The target was ribosomal protein L5 from Rotaria.

Target sequence: MSNLEKLVLARIVWTKKTLIDGNNLKLNIINYMPLLNKFTFNIHSSTHFYTKFNLPSNEYIQETFKDFKNKQIISSVDYFKEKEYSQCHIYSYPYQSIYYNNITNNFPGGIFEYVREISLFDERSFEHEFFFQISQSFPFLEKLTLINQKPQYNKQLRKSKSKFINHSISLSFET

Starting minibinder sequence: MKKFKLKKIELLEDTDDYVIFKLIYENEPPVYVEIAKNRYGWYLYFHFPEGVILEAGIFPTKEEAIKKLKEMLKQ

In silico complex, binder last:
Amino acid sequence: MSNLEKLVLARIVWTKKTLIDGNNLKLNIINYMPLLNKFTFNIHSSTHFYTKFNLPSNEYIQETFKDFKNKQIISSVDYFKEKEYSQCHIYSYPYQSIYYNNITNNFPGGIFEYVREISLFDERSFEHEFFFQISQSFPFLEKLTLINQKPQYNKQLRKSKSKFINHSISLSFET
Amino acid sequence: MKKFKLKKIELLEDTDDYVIFKLIYENEPPVYVEIAKNRYGWYLYFHFPEGVILEAGIFPTKEEAIKKLKEMLKQ
């Protein structure tokens, strides 16, 4: 039991009303700790603030990362109309986590050699052709979970006795 | 990119279950660091202004989490 394993957490804690983008990442995180600019990113953010009509595009989000010149940034923005809920997944290449969570039908593709476990959630069903894409994108996949309800990331934080813990953000570190 | 100037690291609390540091910056709001134990290990959290929280890893011991914190704050 005491052999503690490092956990890869892909949770973003964001109490502001907008999704995370390159501008607010700099203002709220990177400017405090510039060394984080040298790390790979794996950021999930979510909010109820946007409607379908004012949701930022992937292109808008990409443009906010232009000052991160040494990183290939991929963004995926989703809107869930039944929940009136939006999410954004931002990561830098190469993707180094063993987890890739909350995949929707808007999955941008790519090859993820280190990923062993994925989770899928969308309000639209996943068609047969999508699972073929998944099998090609995750050649070493060991576990696939279909999520029936949108998980609340802040409720999945580990129990802590500290009054400061409510939400989390996960970043991959270069070594 | 701009770099805020870290002026001081202040230990606020140190218990068997967690440690809290205050990172005091010049002309900017402080950042709080929480290193907290649960059944999986010692988690390193940064509490940035306005409720932004970064979970920066899990470590076998409090001392390893503090060592990583110091590495992240250098230069």

The structures and binding effects described here may be plausible, but all were computed and none was measured.

The first variant combined Val31Ile and Ile53Val, and it scored about level with the starting design. In the binder's third strand, position 31 lay against target Tyr32 as either valine or isoleucine. In the fifth strand, shortening Ile53 to valine exchanged a contact with target Val13 for one with target Arg11, while binder His47 lost touch with target Phe164. Each mutation added or removed just one carbon in a branched, nonpolar side chain, which may be why the pair mattered so little. The starting design remained the running best.

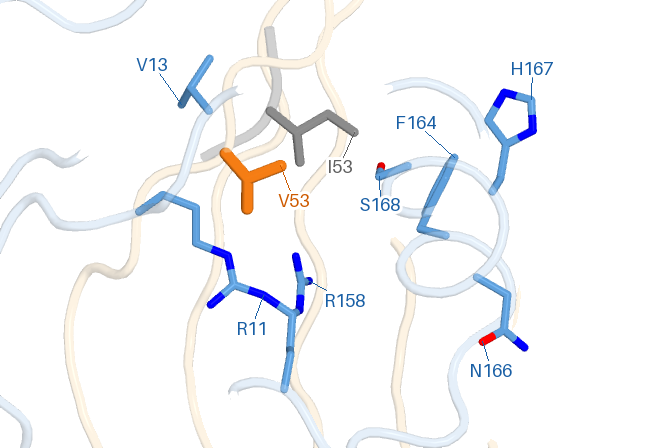
Ile53Val is shown with the old side chain in gray, the new one in orange and target residues, including Arg11, Val13 and Phe164, in blue. Throughout, dashed lines are the polar contacts of just the one model drawn; the discussion ignores those that don't recur across predictions.

Tyr45Leu with Glu55Leu left predicted binding essentially unchanged. Binder position 45, in the fourth strand, made no lasting contact with the target before or after. In the fifth strand, Glu55 had only grazed target Leu9, whereas Leu55 formed a backbone-to-backbone hydrogen bond with target Arg11. The binder also shifted on the target: its Lys3 gained contacts with target Asn31 and Met33 and its Lys74 reached target Leu35, but its His47 and Leu73 parted from target Phe164 and Met33, respectively. The gains and losses may have cancelled, and neither mutation was kept.

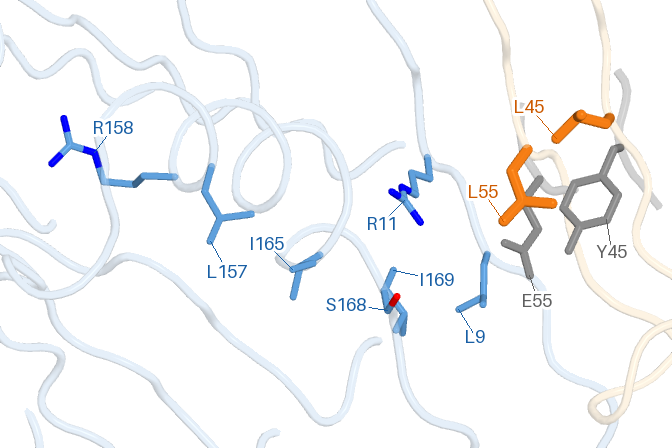
Glu55Leu and Tyr45Leu are shown with target residues including Leu9, Arg11 and Leu157.

Pairing Phe4Tyr with Glu55Leu gave a variant that scored above the running best. Phe4, in the binder's N-terminal loop, already rested against target Asn31 and Tyr32 and shared a backbone hydrogen bond with that asparagine. Tyrosine preserved all of this and added a hydrogen bond to the backbone of target Leu27, the kind of link its extra hydroxyl allows. Leu55 again paired with the backbone of target Arg11. As the binder shifted, its Lys3 again picked up target Asn31 and Met33, and its Leu73 left Met33.

Since Glu55Leu had also appeared in the neutral second variant, Tyr4 seemed the likelier source of the gain, although neither mutation was tested alone. Both were carried forward.

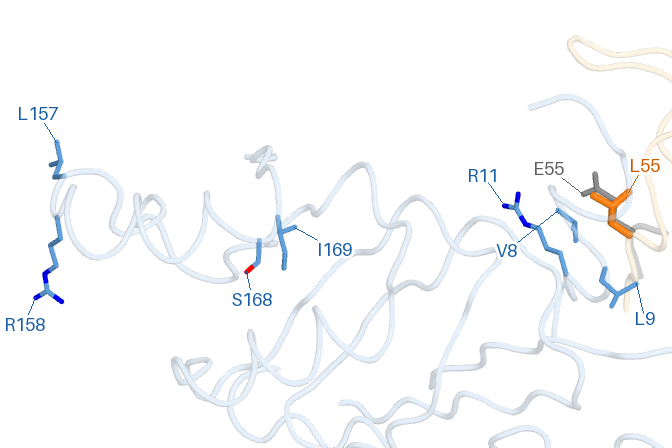
Glu55Leu is shown with target residues including Val8, Leu9 and Arg11.

With the single mutation Lys68Met, the binder was predicted to bind much more tightly. Lys68, in the binder's helix, had found no stable partner on the target. Methionine settled against target Asn3 and Leu4, near the start of that chain. Both side chains are long and flexible, but methionine is uncharged and can be buried beside a leucine without the cost of stripping water from a charge. That probably let this part of the helix join the interface. Met68 became part of the running best.

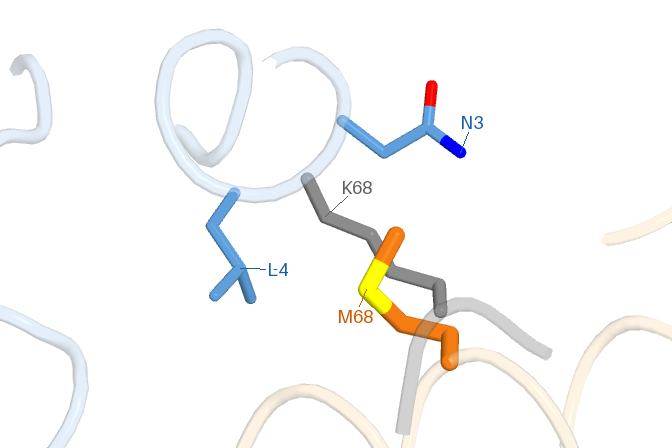
Lys68Met is shown beside target Asn3 and Leu4.

Phe48Tyr and Glu71Trp together scored far below the running best. Phe48, in the binder's fourth strand, had nestled against target Ile29 and Tyr32, while Glu71 in the helix had only skimmed target Asn3, Leu4 and Leu35. The variant could not be placed reliably on the target, so there were no new contacts to interpret. A hydroxyl may have been unwelcome in the largely nonpolar surroundings of position 48, or tryptophan may have been too bulky at 71. The two possibilities could not be separated, and both mutations were dropped.

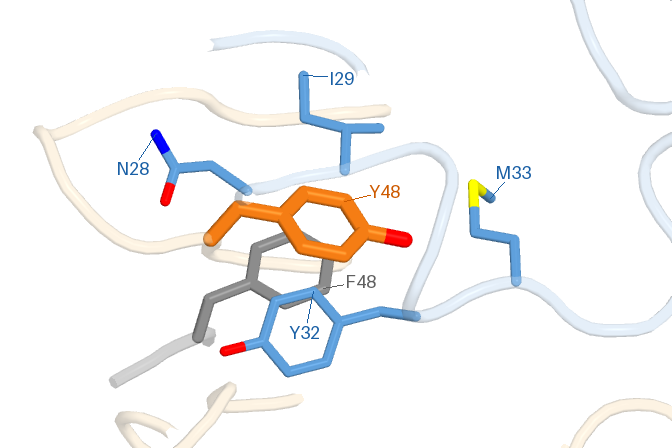
Phe48Tyr is shown with target Asn28, Ile29, Tyr32 and Met33.

Next came Ile53Leu and Leu55Gln, a combination predicted to bind more tightly than the running best. Both fifth-strand positions kept their partners, with 53 lying against target Val13 and 55 against target Arg11, each also held by a hydrogen bond between backbones. Such bonds need no particular side chain, which helps explain how they survived.

The contacts changed elsewhere. Binder Met1 gained target Phe68, binder Phe48 gained target Met33, and binder Leu54 gained target Leu36. In exchange, binder Lys3 lost a hydrogen bond to target Pro34, and binder Met68 and Met72 lost contact with target Asn3 and Leu4, respectively. A subtly better fit across the interface was one possible explanation, though it could not be assigned to either mutation. Both were retained.

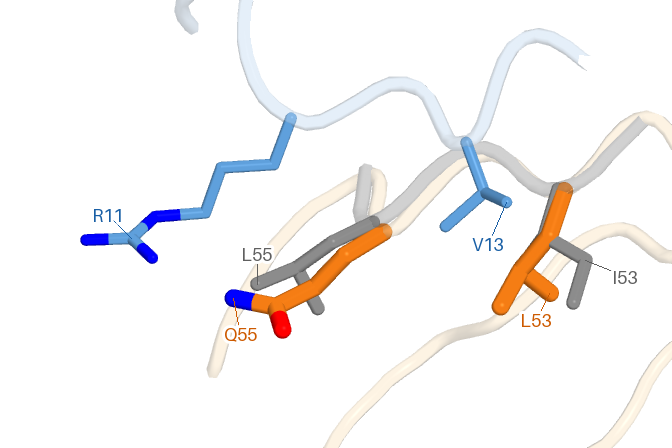
Ile53Leu and Leu55Gln are shown alongside target Arg11 and Val13.

Tyr4Ile, made alone, was predicted to bind far more weakly. Isoleucine still touched target Asn31 and Tyr32, but the hydrogen bonds to the backbones of target Leu27 and Asn31 both disappeared. Its neighbours in the loop suffered too, as binder Met1 lost target Lys26 and Phe68 and binder Lys3 lost target Pro34. This suggested that tyrosine anchored the whole N-terminal segment in a way that a shorter, purely nonpolar side chain could not. Tyr4 stayed.

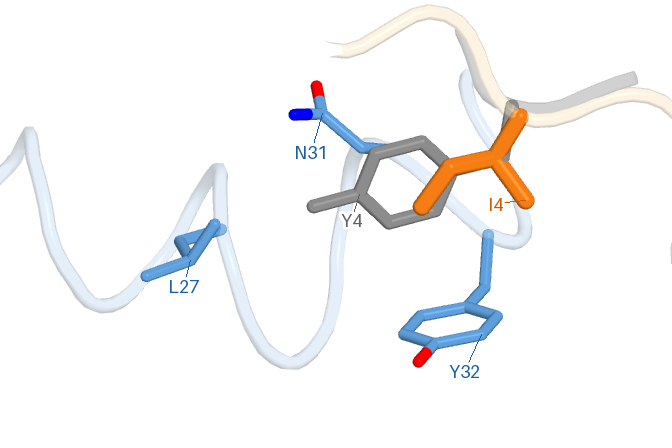
Tyr4Ile is shown with target Leu27, Asn31 and Tyr32.

A variant carrying Phe48Met and Leu53Val scored far below the running best. Methionine at binder position 48 maintained contact with target Tyr32 and Met33 but no longer reached Ile29. Val53 kept both the backbone hydrogen bond and the contact with target Val13. Beyond these sites, binder Leu54 came away from target Leu36, and binder Met72 from target Met33. The contacts hinted that a flexible methionine was a poor substitute for the broad, rigid phenyl ring, but the smaller residue at 53 could also have contributed. Neither mutation was adopted.

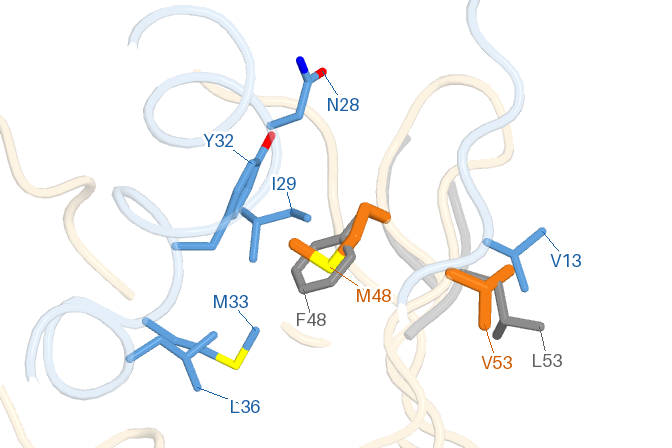
Phe48Met and Leu53Val are shown with target residues including Val13, Ile29, Tyr32 and Met33.

Tyr4Phe and Met68Lys restored two starting residues, and the result was predicted to bind much more weakly. Phe4 held on to target Asn31 and Tyr32 but lacked the hydrogen bond to target Leu27. Lys68 gave up methionine's contacts, by then with target Leu4 and Leu7, and merely brushed target Phe173. The binder moved, gaining contacts through its Lys2 and Lys3 while its Glu28, Phe48 and Leu54 lost target Tyr32, Met33 and Leu36, respectively. The result agreed with the earlier gains without showing how much each reversal cost. The running best kept Tyr4 and Met68.

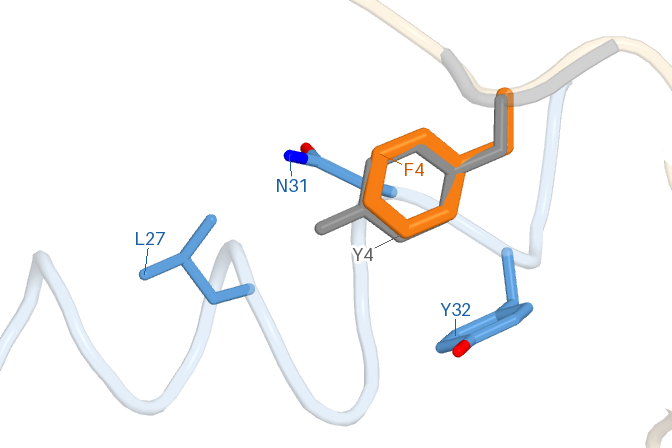
Tyr4Phe is shown with target Leu27, Asn31 and Tyr32, with the old binder laid onto the new pose.

Leu23Ile made no appreciable difference to predicted binding. This residue in the binder's second strand had only a glancing contact with target Met33 in either form. Binder Met72 lost its own contact with that methionine, apparently at little cost. Exchanging two nonpolar isomers at the margin of the interface seemed to be tolerated, and the running best was left as it was.

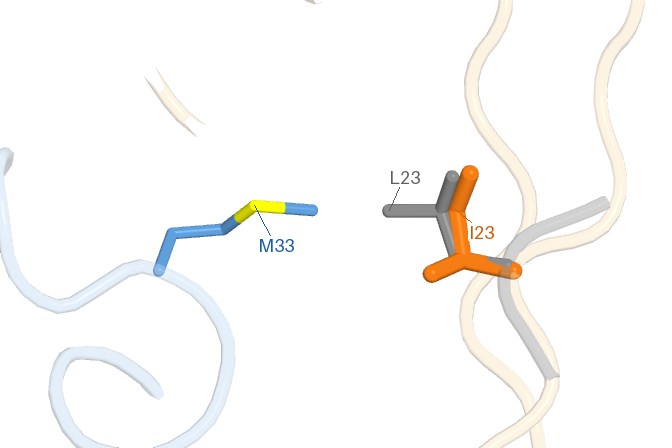
Leu23Ile is shown near target Met33.

The Tyr25Ile variant scored far below the running best. Tyr25, also in the binder's second strand, had both leaned on target Tyr32 and hydrogen-bonded to its backbone. No dependable bound arrangement emerged for the variant, so any explanation had to rest on the earlier structure. Isoleucine has neither the reach of the ring nor a hydroxyl, and it probably could reproduce neither interaction. Because the mutation came alone, the loss could be traced to this position, and Tyr25 was preserved.

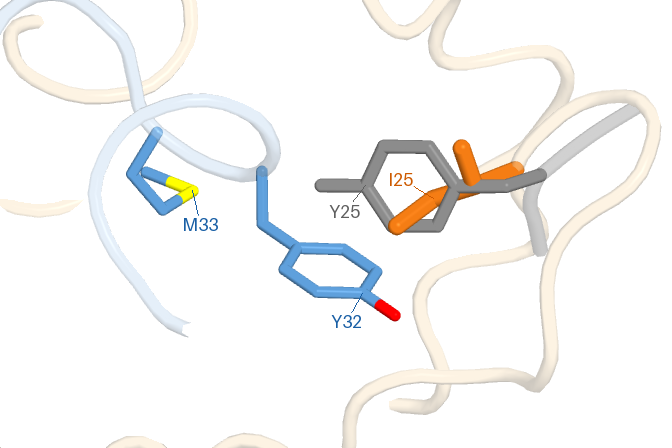
Tyr25Ile is shown with target Tyr32 and Met33, with the variant laid onto the earlier design's pose.

Two mutations in the binder's helix, Met68Leu and Leu73Ile, scored on a par with the running best. Leu68 touched target Leu7 but not Leu4, whereas methionine had reached both. Position 73 stayed against target Met33, although binder Phe48 lost its contact with that residue. Both replacements preserved the nonpolar character of the helix surface, which may have mattered more than their exact shapes. Neither was carried forward.

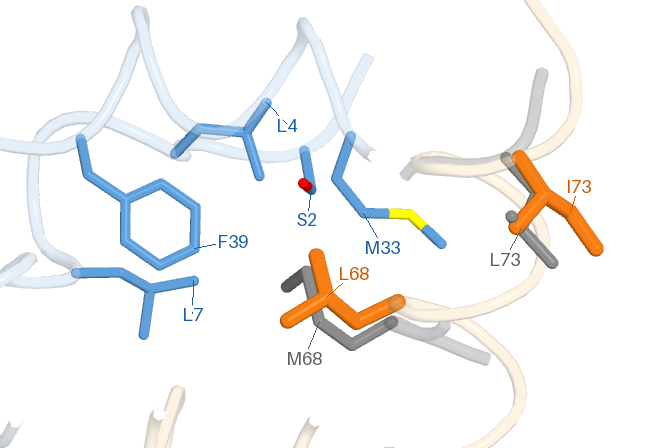
Met68Leu and Leu73Ile are shown with target residues including Leu4, Leu7 and Met33.

When Gly51Asn was combined with Leu53Phe, the binder was predicted to bind more weakly. Gly51, in the fifth strand, had scarcely met target Val13 and Thr15. Asn51 rested against that threonine and hydrogen-bonded to it through its own backbone, while Phe53 retained leucine's interactions with target Val13. The contacts therefore did not explain the decline. Glycine may have allowed a backbone shape that asparagine strained, or phenylalanine may have fitted less comfortably, but an added hydrogen bond was evidently no guarantee of improvement. Both mutations were discarded.

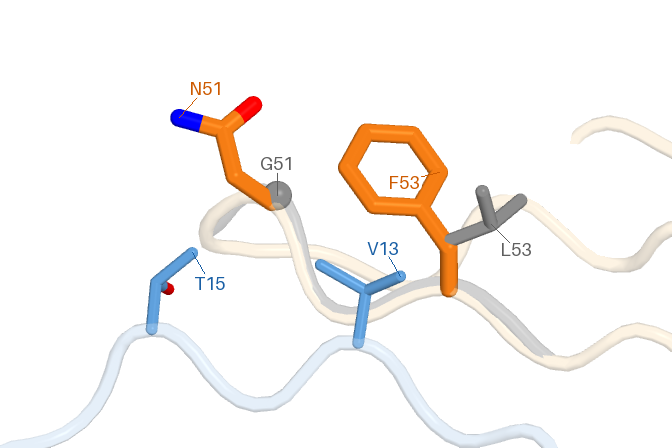
Leu53Phe and Gly51Asn are shown with target Val13 and Thr15.

Leu54Val scored much the same as the running best. Leucine at this fifth-strand position had contacted target Leu9 and Leu36. Valine kept the first and traded the second for target Ile12 and Ile29, and binder Ala56 gained a contact with target Phe39. One set of hydrophobic contacts thus appeared to stand in for another, and Leu54 remained in the running best.

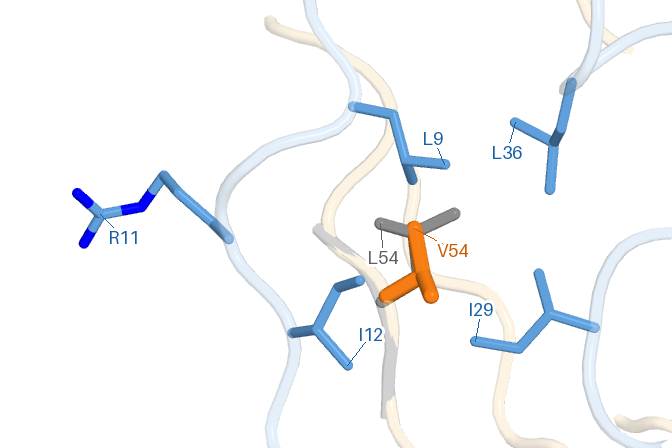
Leu54Val is shown among target Leu9, Arg11, Ile12, Ile29 and Leu36.

On its own, Met68Leu was predicted to bind about as tightly as the running best. Once more, leucine in the binder's helix held target Leu7 and let go of target Leu4. Set beside the large gain from Lys68Met, this suggested that the position needed an uncharged, nonpolar side chain more than it needed methionine in particular. Met68 was left in place.

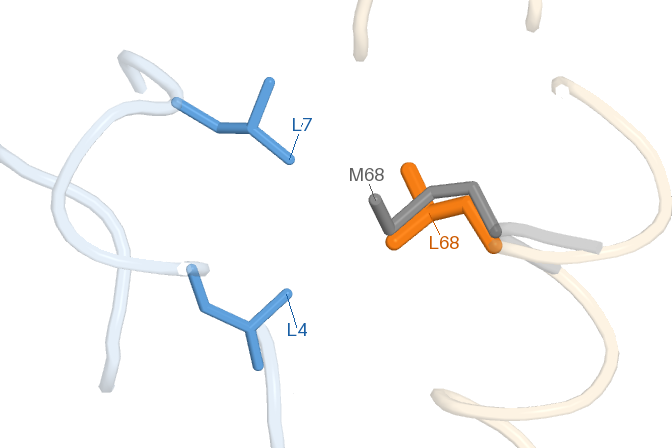
Met68Leu is shown beside target Leu4 and Leu7.

The best design overall was the sixth variant, which differed from the start by Phe4Tyr, Ile53Leu, Glu55Gln and Lys68Met. It scored far above the starting design, and its interface was predicted with confidence.

Final minibinder sequence: MKKYKLKKIELLEDTDDYVIFKLIYENEPPVYVEIAKNRYGWYLYFHFPEGVLLQAGIFPTKEEAIKMLKEMLKQ

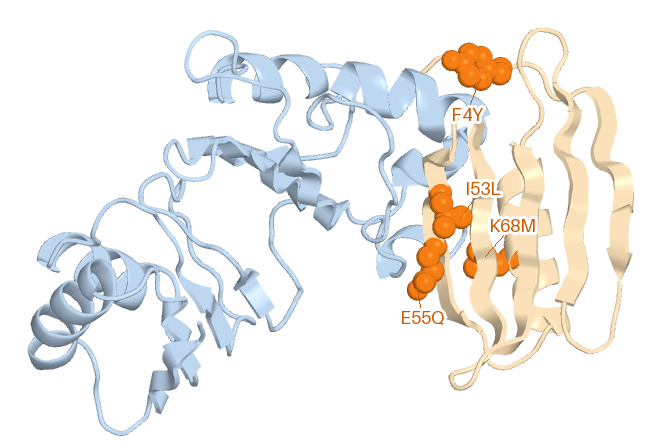
The whole final complex is shown with the target in pale blue, the binder in pale orange and the side chains that differ from the start as orange spheres.

Taken together, the predictions favored a binder that gathered aromatic side chains around the target segment from Leu27 to Met33, especially Tyr32. Tyrosine suited binder positions 4 and 25, where it offered both a ring for packing and a hydrogen bond to the target's backbone. Phenylalanine suited position 48, against target Ile29, Tyr32 and Met33. In the binder's helix, the predictions favored methionine or leucine at 68, facing the target's N-terminal leucines, with nonpolar residues at 72 and 73 beside target Met33.

The favored design also paired the backbone of its fifth strand with target Val13 and Arg11, through Leu53 and Gln55. Between them, position 54 accepted leucine or valine, and nearby binder Glu50 formed a salt bridge with target Lys16, although its value was never tested.

The predictions argued most clearly against isoleucine in place of Tyr4 or Tyr25, and against lysine at 68. With less certainty, because the mutations came in pairs, they also discouraged Phe48Tyr with Glu71Trp, Phe48Met with Leu53Val, and Gly51Asn with Leu53Phe. What they favored was keeping the aromatic anchors and the strand pairing intact while presenting a nonpolar helix surface to the target.